Biochemist: The target is starch synthase from Eubacteriales: MISSLGITEKHVIFRKEDRMKNILFLASEAVPFIKTGGLADVCGSLPKALDSNYFDCRVMIPKYMCIPEEKRNELKYKTHFYMDYLGQSRYVGVLEQEVDGILYYFIDNEYYFSGNKPYGNWYWDLEKFCFFCYAALSALPLLDFHPDVLHCHDWQTGLAPVLLKDRFGR

The starting minibinder is: RRRLRVIVSDGLSVALAAALIPALLDRDDDDDDDDDDIRLPPSLESVSSVDGGGRTIQSKNDNASATVYSFYL

Predicted starting complex, target first:
Amino acid sequence: MISSLGITEKHVIFRKEDRMKNILFLASEAVPFIKTGGLADVCGSLPKALDSNYFDCRVMIPKYMCIPEEKRNELKYKTHFYMDYLGQSRYVGVLEQEVDGILYYFIDNEYYFSGNKPYGNWYWDLEKFCFFCYAALSALPLLDFHPDVLHCHDWQTGLAPVLLKDRFGR
Amino acid sequence: RRRLRVIVSDGLSVALAAALIPALLDRDDDDDDDDDDIRLPPSLESVSSVDGGGRTIQSKNDNASATVYSFYL
């Protein structure tokens, strides 16, 4: 009987009180979707280096139109919303895809992410990656995913803690 | 009341992040001071940082570093 076997094995009972820790990785690129340099390799491998019995790791990157078309076509719609950004109401789409047990989210806005490469003009990059950070933080309540750790890869996502302090409470 | 830890990584180091993330989450969710309670593995060391409220963690083995922030949501 299930109850008698479960009760007699103390190890099983004690482990049920540990909850999964939620990790969100924010990055500007990640394999297998888009790569310009070593950042994409780090972003693709780091979630798998953490023990999935204890960590629910998810990755969020922009939905660049320069992601190969076949991979873009496989992304699944999850939600959308509008947010005020630099005096305008901006569409934010969120799509998802699972690769190797890791759920990837994609922030969609064709005004910001339709370029033929992820990086280019410094002033434009600052505006679009600040948009990405703001959109990512705004999306989390809608995804019902509440990170214990938000890991921001490199400068492109380094505005996240500033936005948390100034725009999303303490 | 939930705590959110934010890590901003400088450098391309899986090893730094893979060591740091579990260390930040190894403690209970009680109200202890976050920065004083972080027990770092031997490959990492804490470096004082006062700007922006973050605590800088440096890898001893490469040029990678990360800054850790704590927020309550």

Structural biologist: Every structure and binding effect we discuss is computed, not measured.

Biochemist: Is Y72R harmful or helpful?

Structural biologist: Neither, the prediction suggests. Tyr72, on the binder's fourth strand, has no steady target contact, and arginine there only grazes the target's Arg170. The starting design remains our baseline.

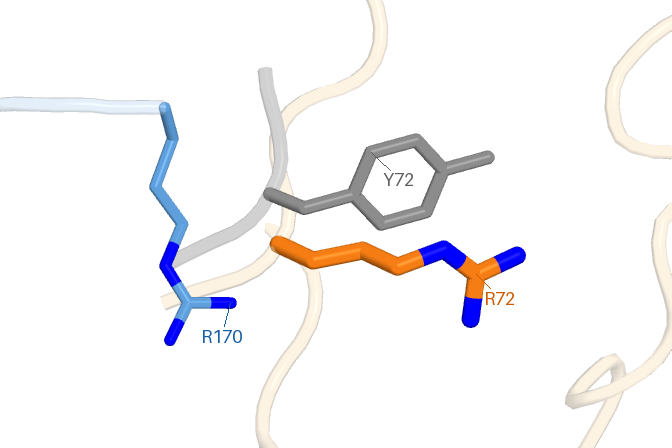
Y72R and target Arg170, with the old side chain gray, the new one orange and the target blue. Each close-up shows one of several predicted models, with close polar atoms joined by dashes; only those that persist from model to model count as bonds in the text.

Biochemist: Is L4T/I7T/A17L predicted to strengthen or weaken binding?

Structural biologist: Predicted to weaken it greatly, so it is dropped. In the baseline's first strand, Leu4 rests against target Pro147, Val149 and Leu164, and Ile7 against target Val149 and His151. Ala17, in the binder's helix, meets target Leu46 and His151. The candidate cannot be placed reliably. Threonines may be too small and polar, or leucine too bulky, but their effects can't be separated.

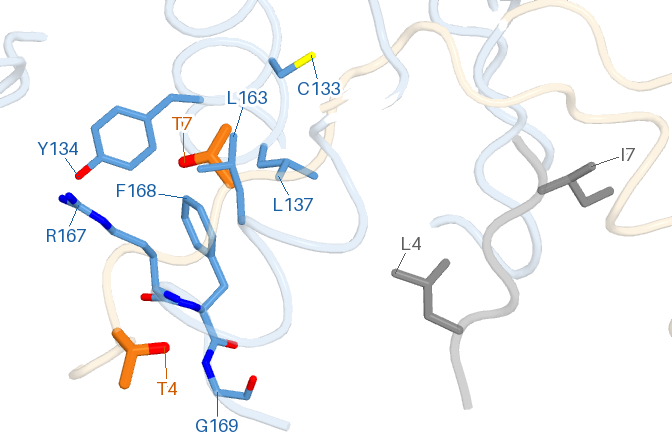
L4T and I7T overlaid on the baseline pose, with target residues including Leu137, Leu163 and Phe168.

Biochemist: Up, down or flat: binding after A17E/D29N/L73F?

Structural biologist: Flat, as modelled, so the baseline stays. The binder's Glu17 touches target Leu46 and His151 just as alanine does. Binder position 29 has no lasting contact either way, and Phe73 gives up Leu73's faint touch on target Phe168. A salt bridge appears between binder Asp30 and target Lys21, without net benefit.

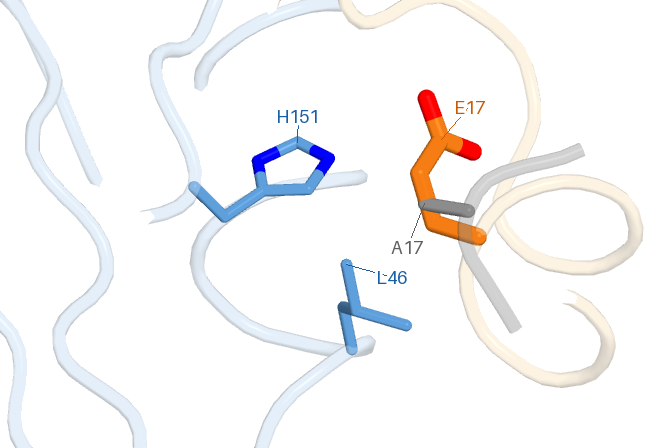
A17E with target Leu46 and His151.

Biochemist: Do you think I21F pushes affinity up or down?

Structural biologist: Down, by prediction, so isoleucine stays. The binder's helical Ile21 sits against target Ile23, Phe25 and Leu50. Phenylalanine also reaches target Val149 and His151, but neighbouring contacts rearrange: binder Val14 loses target Val42, and binder Ala17 loses target His151. I infer that the larger ring disturbs how the helix sits.

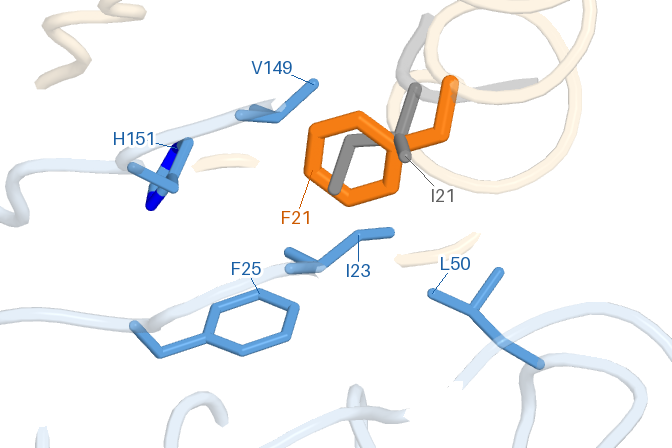
I21F with target Ile23, Phe25, Leu50, Val149 and His151.

Biochemist: Does D29G hurt or help?

Structural biologist: Neither in the model, and it isn't kept. Neither aspartate nor glycine at this binder loop position engages the target steadily.

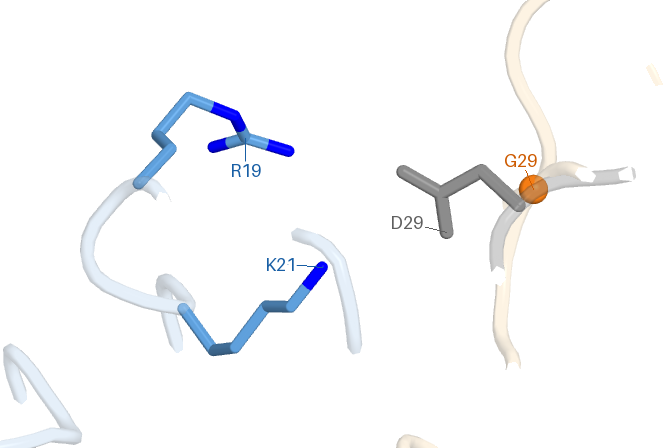
D29G with target Arg19 and Lys21.

Biochemist: Should we expect stronger or weaker binding from I21K?

Structural biologist: Much weaker predicted binding, so it is discarded. The binder's Ile21 covers the nonpolar patch around target Phe25, whereas the lysine candidate finds no convincing bound arrangement. Burying a charge there is probably costly.

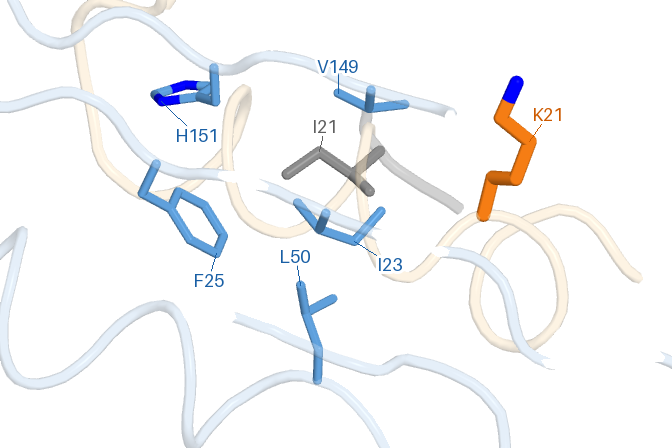
I21K overlaid on the baseline pose, with target residues including Ile23, Phe25 and Leu50.

Biochemist: Is binding up, down or flat after D10H?

Structural biologist: Computed to be flat, leaving the baseline unchanged. Position 10 lies on the binder's first strand, but neither side chain holds a consistent target contact here.

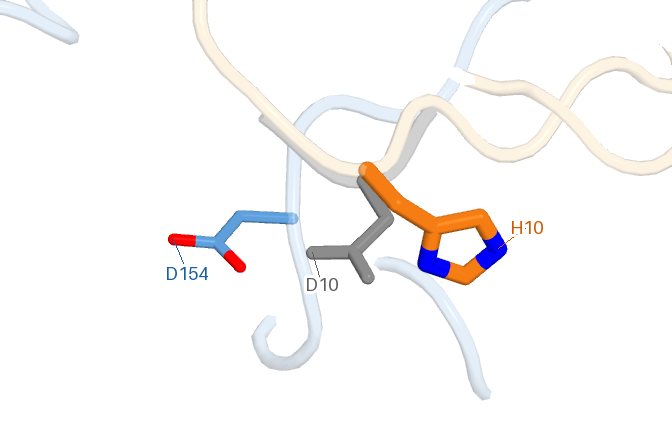
D10H with target Asp154.

Biochemist: Which way would you say R2M/I7V/L25D moves affinity?

Structural biologist: Predicted affinity falls, so these are set aside. In the binder, Met2 loses Arg2's light touch on target His146, and Val7 keeps its backbone hydrogen bonds but loses target Val149. Binder Leu25 lies against target Lys21, Phe55 and Val149, while aspartate retains only the lysine. Lost hydrophobic packing is a plausible cause, though no single mutation can be blamed.

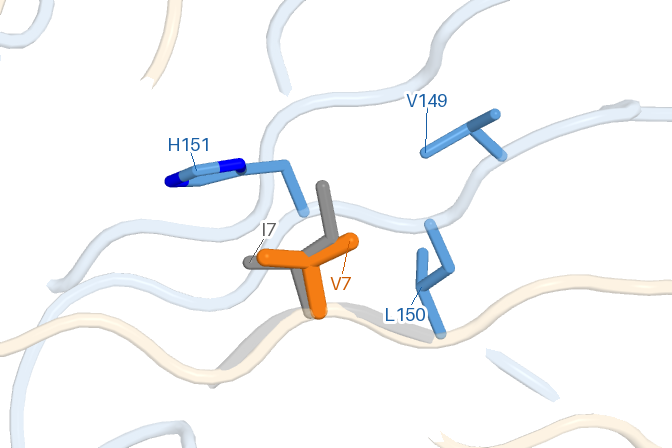
I7V with target Val149, Leu150 and His151.

Biochemist: Is D29R harmful or helpful?

Structural biologist: Apparently neither, in the prediction, so aspartate stays. Arginine finds no stable target partner either, suggesting that charge matters little at this spot in the binder's loop.

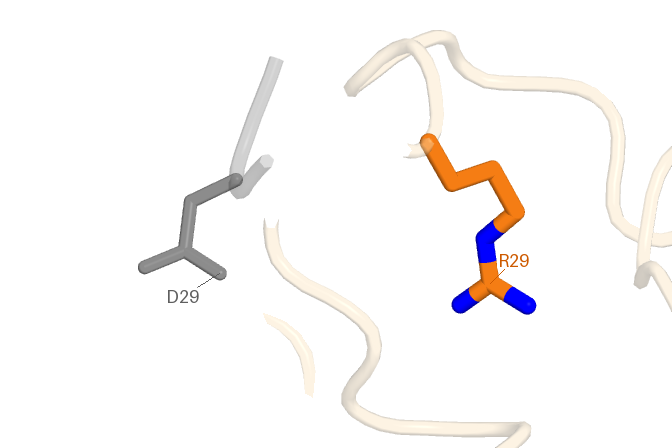
D29R, with the baseline binder overlaid on the new pose and no target residue close enough to draw.

Biochemist: Is P22R predicted to strengthen or weaken binding?

Structural biologist: Predicted to strengthen it, and this becomes the baseline. In the binder's helix, Pro22 touches target Leu50 and Phe55. Arginine keeps the Leu50 contact and hydrogen-bonds to the backbone of target Ala49. Other contacts adjust, with binder Ala18 gaining target Leu50 and binder Ile21 losing target Ile23. The new hydrogen bond may help, as may removing a proline from a helix.

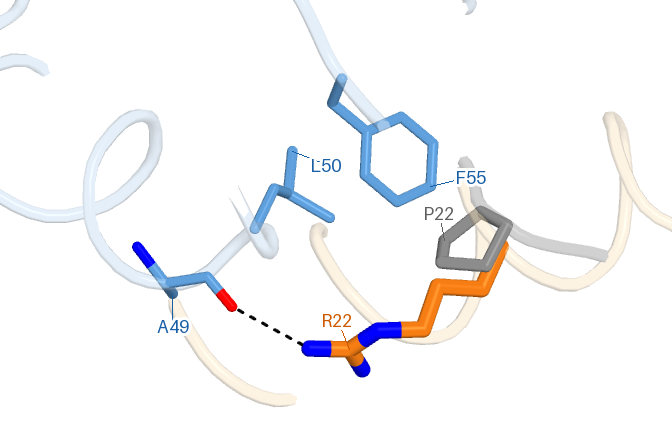
P22R with target Ala49, Leu50 and Phe55.

Biochemist: Up, down or flat with D10H/S49I/G52D?

Structural biologist: Up, as modelled, and all three join the baseline. With Arg22 in place, binder Asp10 lies near the similarly charged target Asp154; histidine packs against it instead. Binder position 49 has no steady contact before or after. Binder Gly52 makes a backbone hydrogen bond to target Lys165, which Asp52 only brushes. Relieving repulsion could contribute, but D10H alone is neutral in the starting design, so the credit remains unassigned.

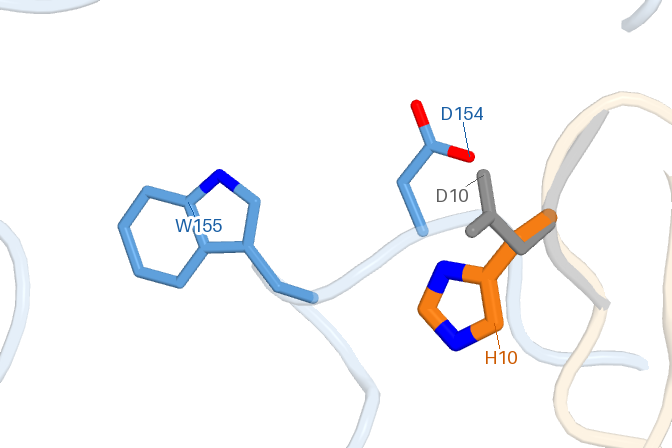
D10H with target Asp154 and Trp155.

Biochemist: In your view, does S46I push affinity up or down?

Structural biologist: Neither direction is predicted, so it isn't adopted. Serine and isoleucine alike, on the binder's second strand, lack a regular target partner.

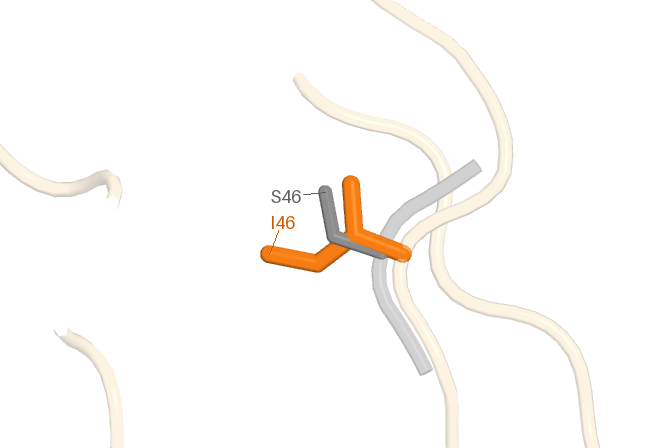
S46I, with no target residue close enough to draw.

Biochemist: Does F71H help or harm?

Structural biologist: Neither, by the calculation, and phenylalanine stays. On the binder's fourth strand, Phe71 contacts target Pro161, Leu164 and Lys165; histidine keeps only Leu164. The lost packing seems to matter little.

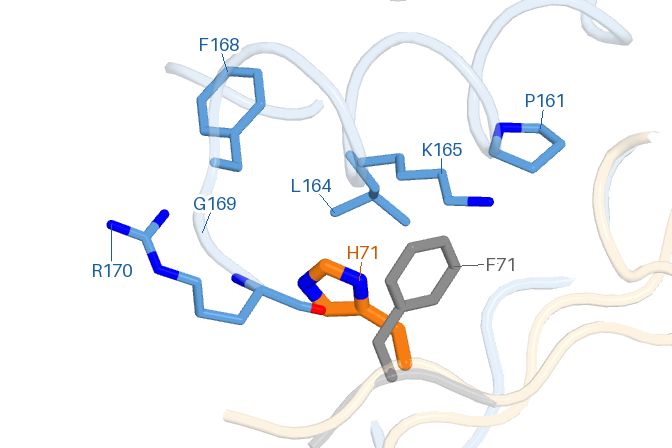
F71H with target residues including Pro161, Leu164 and Lys165.

Biochemist: Is T56V expected to strengthen or weaken binding?

Structural biologist: Expected to weaken it sharply, so it is rejected. Neither residue, on the binder's third strand, contacts the target steadily, yet the binder shifts, and its Ala18 and Ile21 both lose target Leu50. Direct contacts don't explain this; an effect on the binder's own fold is possible.

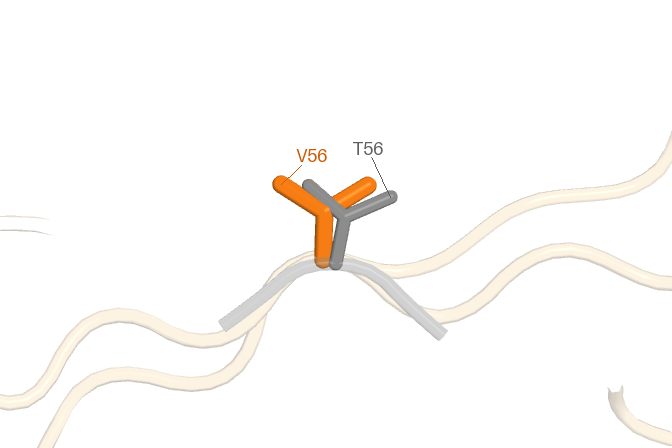
T56V, with no target residue near enough to show.

Biochemist: After S9G/R22Y/L25V, is binding up, down or flat?

Structural biologist: Far down in the prediction, so the baseline holds. Binder Ser9 hydrogen-bonds to target His151 and pairs with the backbone of target Cys152 and Asp154. Binder Arg22 bonds to target Ala49, and binder Leu25 nestles among target Lys21, Ile23, Phe55 and Val149. The candidate has no trustworthy placement. Disturbing several anchors together probably explains that, but their shares are unknown.

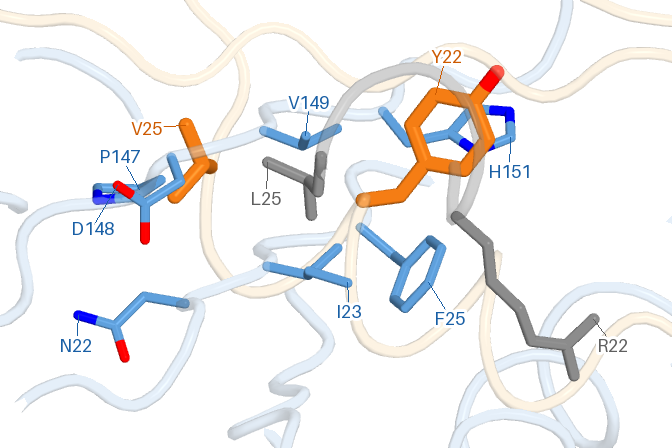
L25V and R22Y overlaid on the baseline pose, with target residues including Ile23, Phe25 and Val149.

Biochemist: What's your opinion of D52L: affinity up or down?

Structural biologist: Down, as computed, so aspartate stays. The binder's loop residue Asp52 hardly reaches target Lys165, while leucine lies against both that lysine and target Val162. The added contact doesn't account for the decline; perhaps the loop's shape suits glycine or aspartate better.

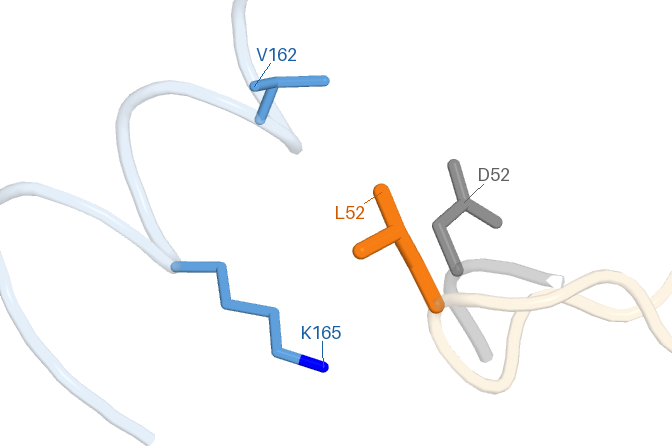
D52L with target Val162 and Lys165.

Biochemist: Which design comes out best overall?

Structural biologist: The one carrying D10H/P22R/S49I/G52D, predicted to bind far better than the start, with a confidently modelled interface: RRRLRVIVSHGLSVALAAALIRALLDRDDDDDDDDDDIRLPPSLESVSIVDDGGRTIQSKNDNASATVYSFYL

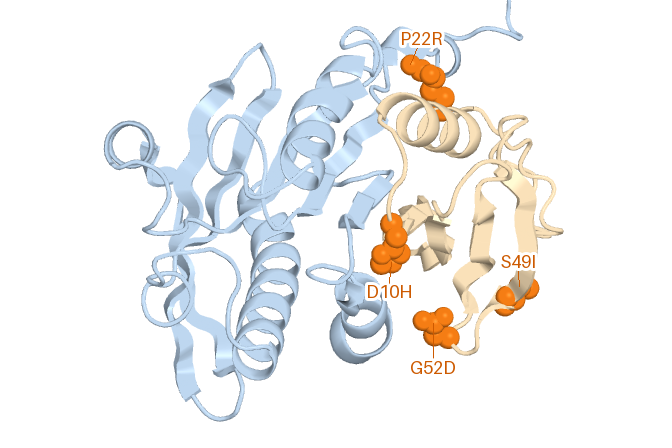
The final complex, with the target pale blue, the binder pale orange and side chains that differ from the start as orange spheres.

Biochemist: So what does this target want from a binder?

Structural biologist: The predictions favor a paired strand beside a hydrophobic helix face. The binder's Arg5, Ile7 and Ser9 form backbone hydrogen bonds along the target from Asp148 to Asp154. Its nonpolar Leu4, Val6, Ile7 and Val8 cover the surface around target Val149 and Pro161, while its small, polar Ser9 bonds to target His151.

On the binder's helix, they favor aliphatic side chains at Ile21 and Leu25, with Val14, Ala17 and Ala18 extending that face, and arginine over proline at 22, reaching the backbone of target Ala49. The binder's His10, Ile49 and Asp52 are favored as a group, while its positions 29, 46, 71 and 72 tolerate the mutations tried.

In the binder, the predictions argue against lysine or phenylalanine at 21, valine at 56 and leucine at 52. Combined mutations also caution against making the anchors at 4, 7, 9 and 25 smaller or more polar. Extra contact alone doesn't ensure better predicted binding, and a residue with no steady target contact can still matter greatly.